# Substitutions in a minibinder against a Streptomycetaceae DUF3560 protein

The target is a DUF3560 domain-containing protein from Streptomycetaceae.

Target sequence: MPTPTGPHDGEPTAARPATPEQREADRLARLADDAEATAERMSRHASGLYGRFAGGQPLLYGHHSYKSAVRDRRRADSATRRAVDAAERAKQARTRARGAQAVADLAAVEAGRTRDWQRSDFRPGDVVTVRDFRRDMAVTSTYRVKRANPKTLTLDGGGGGWDDPKRTYDRILSRTRDGVTVTDPGQLDT

Starting binder: MARPIVVTIEITRRDSAGEPMTTTAVALRRAPRPKDVIREIERDIVRRDFPNYESFTIAVDDA

Modelled complex:
């Protein structure tokens, strides 16, 4: 069952302008696509050269001399090395694109809110996901809400002497209540 | 020879009621060997920043 891979991440809803993070992820995805196509072409080229060499038969229109066989082998070996290098570059390009897409996905949640989260959106027992920044990476954590304060949520930090974190409302990515997860607080108004 | 790698981290902790708290991070790193990245993350993020972890996984993309 072949499914054509779209030029994008597969199933976007086209409602909003792309964030800067999504534009960068798209740029890196295009670079990965190009690198993968190059690696595929080079792999086929190298395989074609080995196919002629692996047959081993002298060509009908001429002598297959020792010098010609050595040259053909060296050409195939060189093409193989280049194909391996291209495959490695393609793998690295795809890795960078995947990392950039993960960052873009978080930025899209924040950009997609139609209003800010506010104190009245929360009550004790709600589960939230929050965004933090630690050592140059985006960290997402789930917590149960203990209390909604005017400017922050107090979150359950685990008990047993562990501190309860406080997070400002701008760091909230989602609220789950009674099994229902909301990422845009504006949806609560409808 | 520091290649870019994507590292995915998942950490499970428990809240005071025993319900799971999940932490997820995705990082772009440049490292010559994936084992060095995993060791660094376990030491510096999991054990230092989340010492009350119950379990964790660290995965490197392109494995």
């Amino acid at each position: 069952m072949p499914t054509p891979t779209g030029p994008h991440d597969g199933e976007p809803t086209a409602a909003r302008p792309a964030t800067p993070e999504q534009r960068e992820a798209d740029r890196l995805a295009r670079l990965a696509d190009d690198a993968e196509a190059t690696a595929e072409r080079m792999s086929r080229h190298a395989s074609g050269l080995y196919g002629r060499f692996a047959g081993g038969q002298p060509l009908l229109y001429g002598h297959h001399s020792y010098k010609s066989a050595v040259r053909d082998r060296r050409r195939a070996d060189s093409a193989t090395r280049r194909a391996v290098d291209a495959a490695e570059r393609a793998k690295q390009a795809r890795t960078r694109a995947r990392g950039a897409q993960a960052v873009a996905d978080l930025a899209a949640v924040e950009a997609g809110r139609t209003r800010d989260w506010q104190r009245s959106d929360f009550r004790p027992g709600d589960v939230v996901t929050v965004r933090d920044f630690r050592r140059d990476m985006a960290v997402t954590s789930t917590y149960r809400v203990k209390r909604a304060n005017p400017k922050t949520l107090t979150l359950d930090g685990g008990g047993g002497g562990w501190d309860d974190p406080k997070r400002t409302y701008d760091r909230i990515l989602s609220r789950t209540r009674d099994g229902v997860t909301v990422t845009d607080p504006g949806q609560l108004d409808t | 020879m520091a290649r870019p790698i994507v590292v995915t981290i998942e950490i499970t902790r428990r809240d005071s009621a025993g319900e799971p708290m999940t932490t997820t991070a995705v990082a772009l790193r440049r490292a010559p060997r994936p084992k060095d990245v995993i060791r660094e993350i376990e030491r510096d993020i999991v054990r230092r920043d989340f010492p009350n972890y119950e379990s964790f996984t660290i995965a490197v993309d392109d494995a």

All structures and effects on binding described here come from a structure prediction model, not from laboratory measurement.

## Round 1: M21I and D49Y

The starting binder is the first reference. Its Met21, in strand 2, rests against target Tyr143, and its Asp49, in the helix, forms a salt bridge with target Arg134.

Together, the substitutions are predicted to diminish binding, and neither is kept. Ile21 still meets Tyr143 and adds target Gly157, but Tyr49 only grazes Arg134, and binder Pro51 loses contact with target Trp162. The missing charge pair is a plausible cause, although neither change is tested alone.

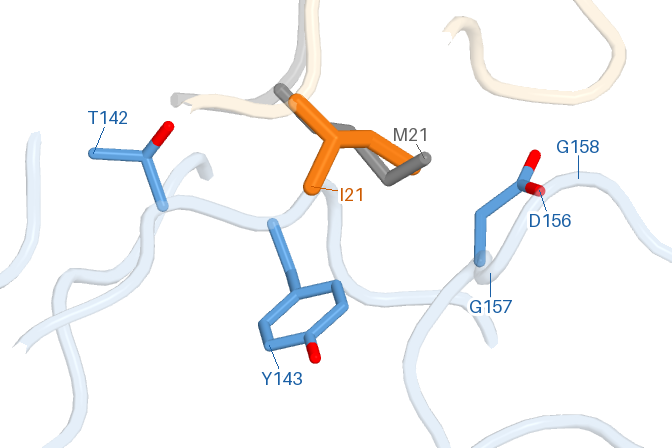
M21I beside target Thr142, Tyr143 and Gly157, with the old side chain gray, the new one orange and target residues blue. The close-ups each come from a single predicted structure, whose polar contacts are dashed; the text counts only contacts that most of the models share.

## Round 2: R48F

Arg48, in the binder's helix, sits near another positive charge, target Arg135.

Predicted binding is essentially unchanged with phenylalanine, so the reference stands. Phe48 finds no consistent partner on the target. Any repulsion between the arginines is probably mild, or its removal is offset by exposing a hydrophobic ring.

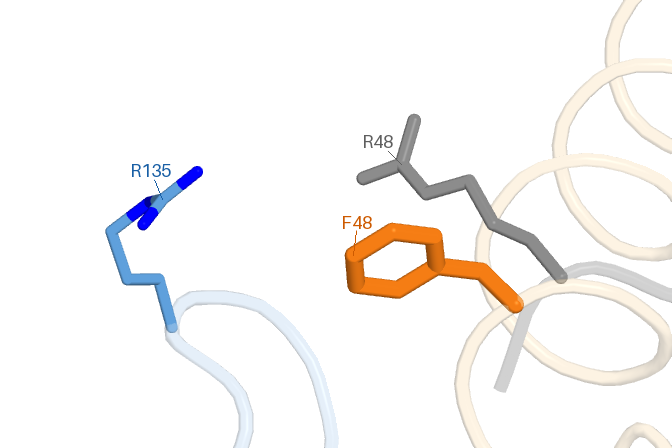
R48F beside target Arg135.

## Round 3: I5K

Binder Ile5, in strand 1, makes only glancing contact with target Thr95.

The lysine variant is a poorer predicted binder and is set aside. Lys5 has no stable target contact, while binder Val26 parts from target Ala102 and binder Pro51 from target Trp162. Branched, hydrophobic isoleucine suits a strand, so it may support the fold that positions these residues.

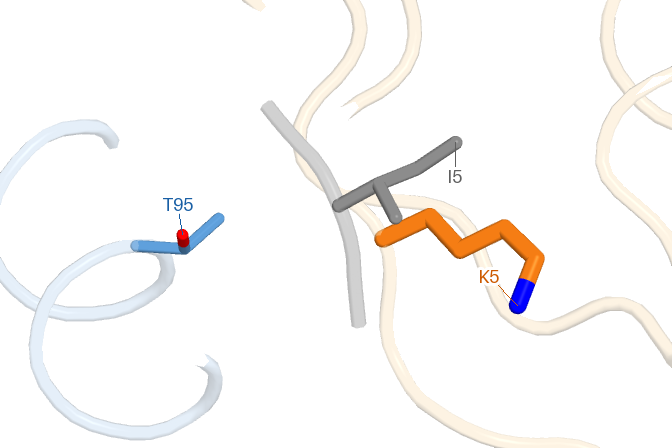
I5K near target Thr95.

## Round 4: P51D

Pro51 lies in a binder loop, against target Trp162.

Predicted affinity falls with aspartate, and proline stays. Asp51 still touches the tryptophan, so the difference may lie in the quality of the contact. Proline stiffens the loop and offers a nonpolar ring to the indole, whereas a carboxylate is costly to shield from water.

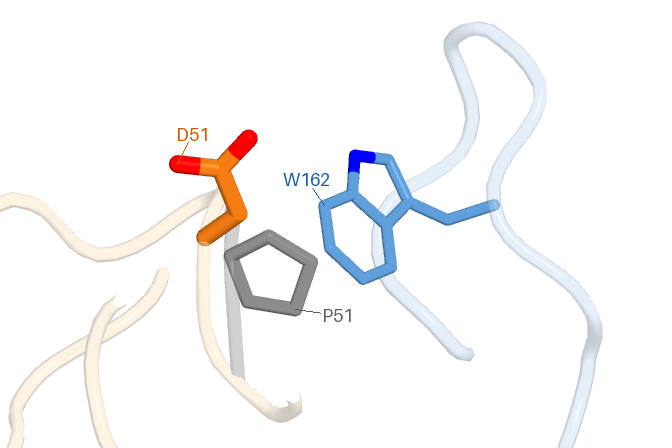
P51D with target Trp162.

## Round 5: I45M

From the binder's helix, Ile45 contacts target Met137.

Methionine is predicted to boost binding, and this variant becomes the reference. Met45 keeps the Met137 contact and also reaches target Val139, while binder Met21 gains target Thr142 and Arg144. The longer, more flexible side chain probably fits this hydrophobic patch on the target's strand better.

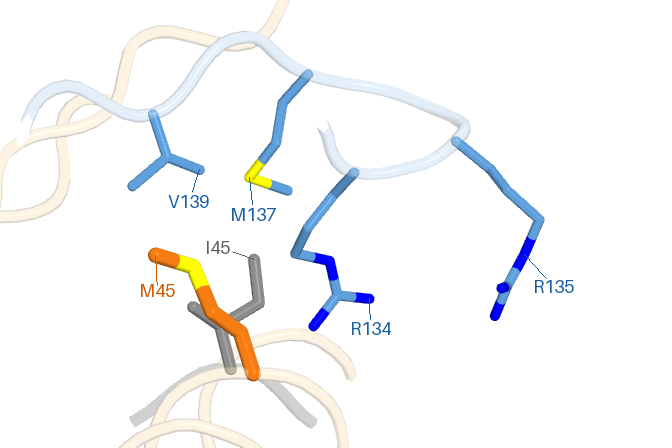
I45M among target Arg134, Arg135, Met137 and Val139.

## Round 6: T24H and V26R

Both positions are in binder strand 2. Thr24 shares a backbone hydrogen bond with target Thr140, and Val26 brushes target Met137 and Ala138.

Predicted binding is improved, and both substitutions join I45M in the reference. His24 retains the backbone bond and lies against target Arg98 and Ala102. Arg26 forms a salt bridge with target Glu24, runs along Ala100 and Val103, and pairs its backbone with Ala138. Arginine seems suited to this spot because its hydrocarbon stem can cross nonpolar surface and deliver a charge beyond it.

Strand 1 contacts change too. Binder Thr8 meets target Thr95 and Arg96, and binder Glu10 pairs with target Arg98, while binder Pro4 and Val6 each give up a contact. This round cannot divide the credit between the substitutions.

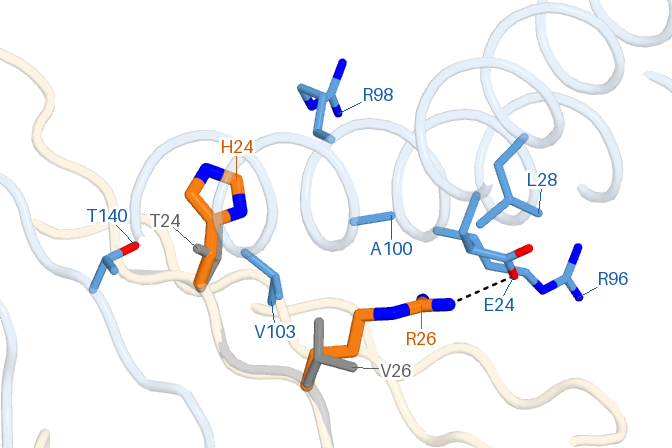
V26R and T24H with target Glu24, Arg98, Ala100, Val103 and Thr140, the old binder overlaid on the new pose.

## Round 7: R14P and R26Y

Binder Arg14, in strand 1, skims target Gly158. Binder Arg26 bridges to target Glu24 and contacts Ala100, Val103 and Ala138.

Predicted affinity falls sharply, and the reference is retained. The model cannot place the variant reliably, leaving no contacts to interpret. Proline removes a backbone hydrogen bond donor and could disrupt strand 1, while tyrosine cannot reproduce the salt bridge. Either or both may be responsible.

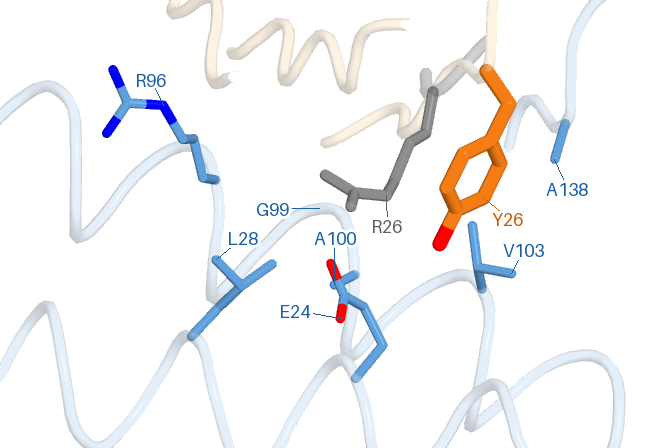
R26Y overlaid on the reference pose, near target Glu24, Leu28, Ala100 and Val103.

## Round 8: E10A and A25R

Glu10, in binder strand 1, forms the salt bridge with target Arg98. Ala25, in strand 2, sits against target Val139.

By the model, this variant is far less likely to bind, and it is dropped. No dependable pose emerges. Alanine cannot supply the charge at position 10, and arginine may be too bulky and polar for the space beside Val139, but the two effects cannot be separated.

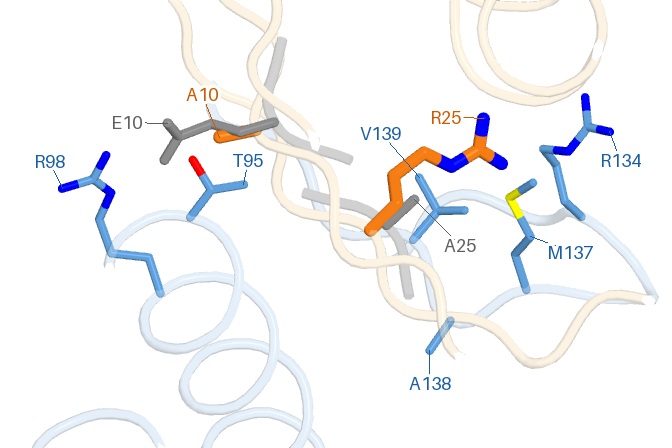
A25R and E10A overlaid on the reference pose, with target Arg98, Met137 and Val139.

## Round 9: E19F

Binder Glu19, early in strand 2, has only marginal contact with target Arg144.

Phenylalanine leaves predicted binding about the same and is not adopted. Phe19 does settle against Arg144, while binder Met21 trades target Val127 and Thr142 for Gly157. The gains and losses may simply cancel.

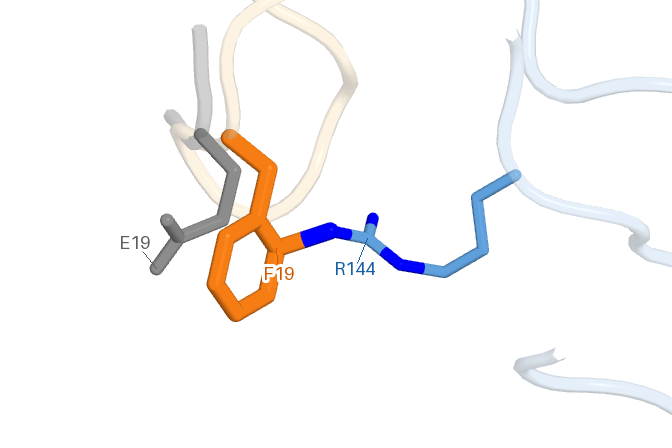
E19F beside target Arg144.

## Round 10: T8S and R26V

Binder Thr8, in strand 1, contacts target Thr95 and Arg96. Binder Arg26, the partner of target Glu24, returns to the starting valine.

Predicted binding is reduced, so the reference holds. Ser8 makes no lasting contact, and Val26 touches target Ala102 and keeps its backbone bond to Ala138 but cannot form the salt bridge. The binder shifts, recovering some starting contacts near its N-terminus while its Glu10 separates from target Arg98. Both shorter side chains may weaken the hold on the target's helical surface.

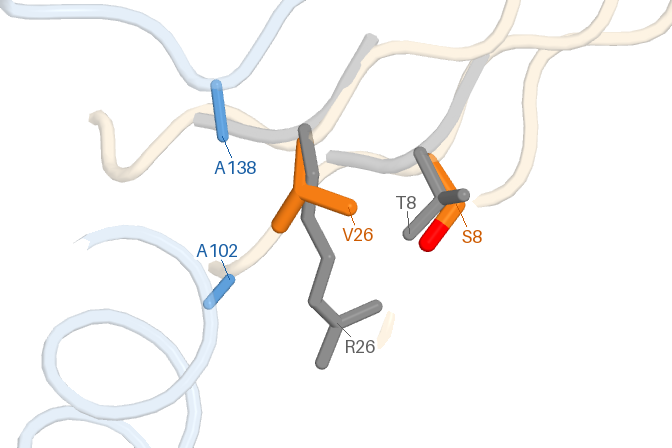
R26V and T8S with target Ala102 and Ala138, the old binder overlaid on the new pose.

## Round 11: D15Y and M45D

Asp15, at the end of binder strand 1, forms a salt bridge with target Arg144 and lies against the like-charged target Asp156. Met45, in the binder's helix, contacts target Arg134, Met137 and Val139.

The pair is predicted to diminish binding greatly and is discarded. The model gives no trustworthy arrangement of the complex. Tyrosine replaces a charge partner with bulk, and aspartate brings a charge to a largely hydrophobic patch. Either could account for the result.

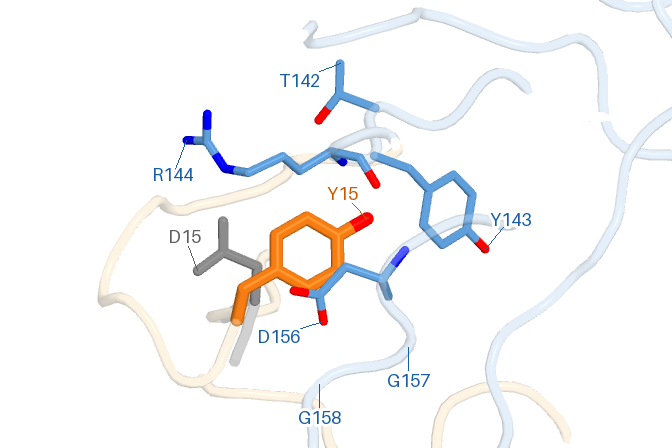
D15Y overlaid on the reference pose, near target Tyr143, Arg144 and Asp156.

## Round 12: R26L

Here binder Arg26, which reaches past target Ala100 and Val103 to Glu24, changes alone.

Leucine makes a poorer predicted binder, and arginine stays. Leu26 touches target Gly99 and preserves the backbone bond to Ala138, but the pose moves, and binder Thr8 and Glu10 lose their partners. Hydrophobic contact alone appears insufficient. A preference for arginine's length and charge also fits the valine and tyrosine variants.

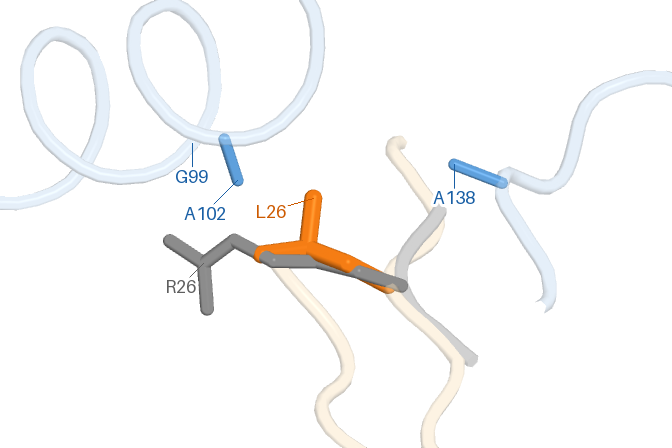
R26L with target Gly99, Ala102 and Ala138, the old binder overlaid on the new pose.

## Round 13: H24D

Binder His24 leans on target Arg98 and Ala102, with its backbone bonded to target Thr140.

Predicted affinity falls, and histidine is kept. Asp24 retains only the backbone bond and forms no salt bridge with Arg98, despite their opposite charges. Binder Thr8 and Glu10 again disengage. The histidine ring probably fills a space against the target helix that the smaller aspartate and threonine cannot.

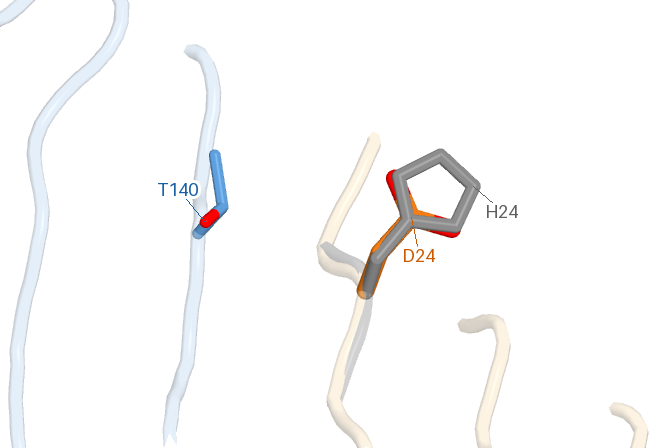
H24D with target Thr140, the old binder overlaid on the new pose.

## Round 14: D15E

Binder Asp15 contacts target Arg144 and Asp156. Glutamate keeps its charge and adds one methylene group.

Predicted binding is greatly reduced, and the reference is unaltered. Glu15 has the same partners, so the local contacts do not explain the drop. Farther away, binder Arg26 loses target Glu24 and Ala100, and binder Thr8 loses target Arg96. The extra length may nudge the binder enough to disturb these distant interactions.

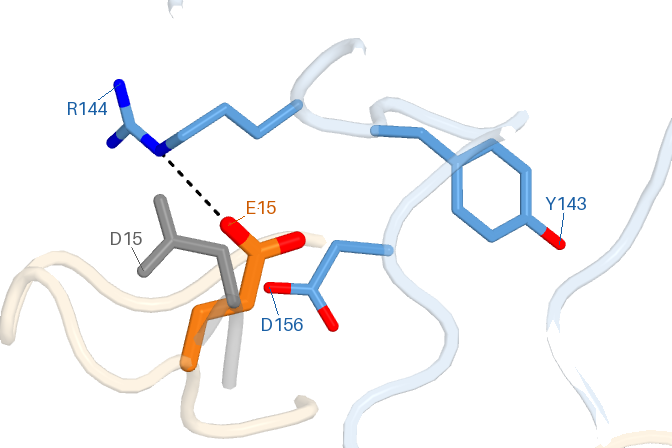
D15E with target Tyr143, Arg144 and Asp156, the old binder overlaid on the new pose.

## Round 15: R29K

Arg29, in binder strand 2, forms a salt bridge with target Asp136 and a hydrogen bond to its backbone.

The lysine variant is less likely to bind, by the model, and is not carried forward. Lys29 merely grazes target Met137, the binder shifts, and its Thr8 and Glu10 contacts disappear. Positive charge alone seems inadequate, perhaps because arginine's broad guanidinium group can engage several acceptors at once.

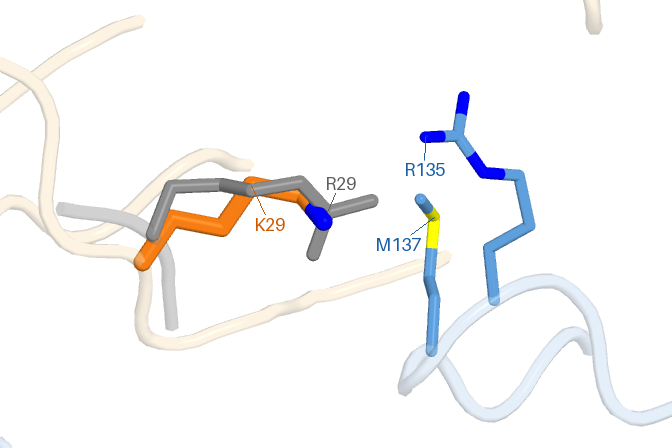
R29K with target Arg135 and Met137, the old binder overlaid on the new pose.

## Round 16: E10Q and A25H

Binder Glu10 pairs with target Arg98, and binder Ala25 rests on target Val139.

The result is a much poorer predicted binder, so both reference residues remain. Its placement is too uncertain to assign contacts. As in round 8, position 10 loses its charge while position 25 grows, so a broken salt bridge and crowding at Val139 both remain possible explanations.

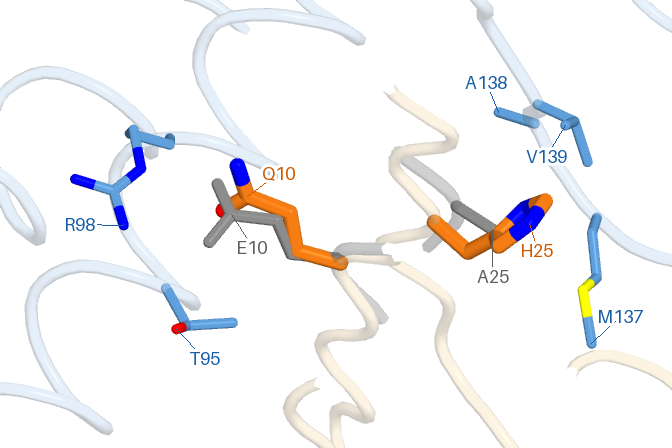
A25H and E10Q overlaid on the reference pose, with target Arg98, Met137 and Val139.

## Round 17: A59V

Ala59, in binder strand 3, touches Gln92 and Thr95 on the target helix.

Predicted affinity rises, and A59V enters the reference. Val59 keeps both contacts and adds target Arg96. Elsewhere, binder Arg26 gains target Gly99, and binder Asp44 settles against target Arg135. Valine favors strand geometry, and its extra methyl groups probably fill the space against the helix more completely.

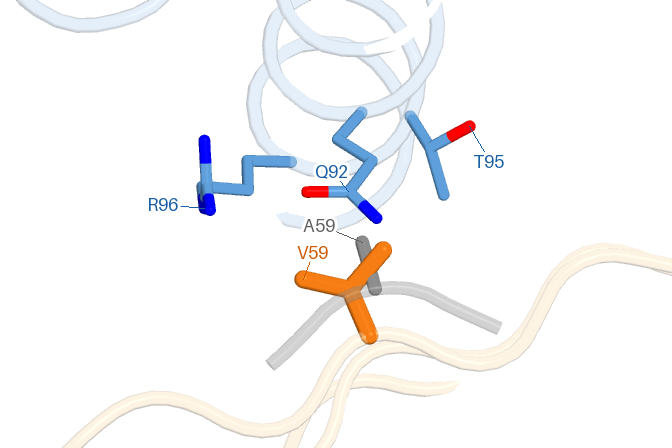
A59V with target Gln92, Thr95 and Arg96.

## Round 18: E10D

Binder Glu10 still bridges to target Arg98. Aspartate carries the same charge on a shorter side chain.

This substitution is predicted to diminish binding and is not kept. Asp10 has no persistent target contact, binder Thr8 leaves target Thr95, and binder His24 leaves target Arg98 and Ala102. The salt bridge apparently depends on glutamate's reach and may help seat the neighboring residues.

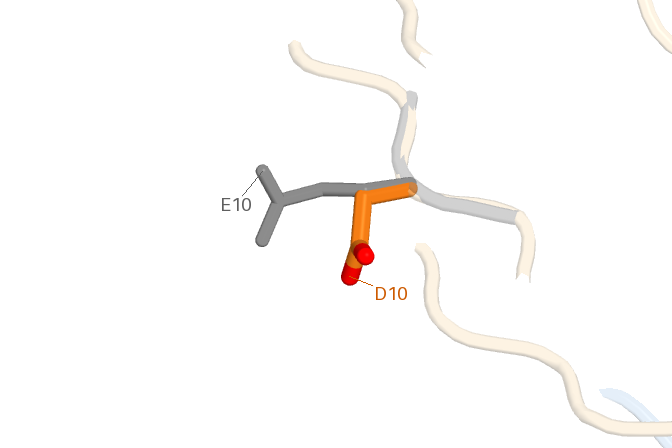
E10D, with the old binder overlaid on the new pose and no target residue near enough to draw.

## The final design: T24H, V26R, I45M and A59V

The best design in the series is the reference from round 17. It is a far better predicted binder than the start, and its interface is modelled with confidence.

Final binder: MARPIVVTIEITRRDSAGEPMTTHARALRRAPRPKDVIREIERDMVRRDFPNYESFTIVVDDA

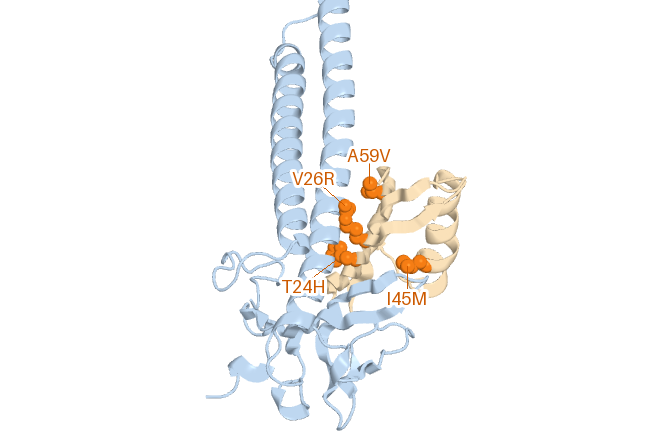
The final complex, with the target pale blue, the binder pale orange and side chains that differ from the start as orange spheres.

## What the predictions favor

The predictions favor a binder whose strand 2 pairs with the target backbone at Thr140 and Thr142 while its side chains engage the adjacent helices. On that helical surface, the preferred binder residues are arginine at 26 for target Glu24, histidine at 24 against target Arg98 and Ala102, glutamate at 10 to reach Arg98, and valine at 59 against target Gln92, Thr95 and Arg96. Binder Thr8 also contacts this surface, although its contribution is never isolated.

Along the target's strands and loops, the model prefers a flexible hydrophobic methionine at binder position 45, a short aspartate at 15 for target Arg144, arginine at 29, and proline at 51 against target Trp162. Isoleucine is favored over lysine at binder position 5 despite little direct contact. Keeping binder Ala25 small and Asp49 acidic is prudent, though that evidence comes only from paired substitutions.

The predictions argue against putting charges on nonpolar contacts, replacing binder Arg26 with a hydrophobic residue, or treating like charges as interchangeable: D15E, E10D and R29K all preserve charge, yet all reduce predicted binding. Phenylalanine at binder position 19 or 48 brings no predicted benefit. At the charged contacts that matter, this target appears to select for side-chain length and shape as well as charge.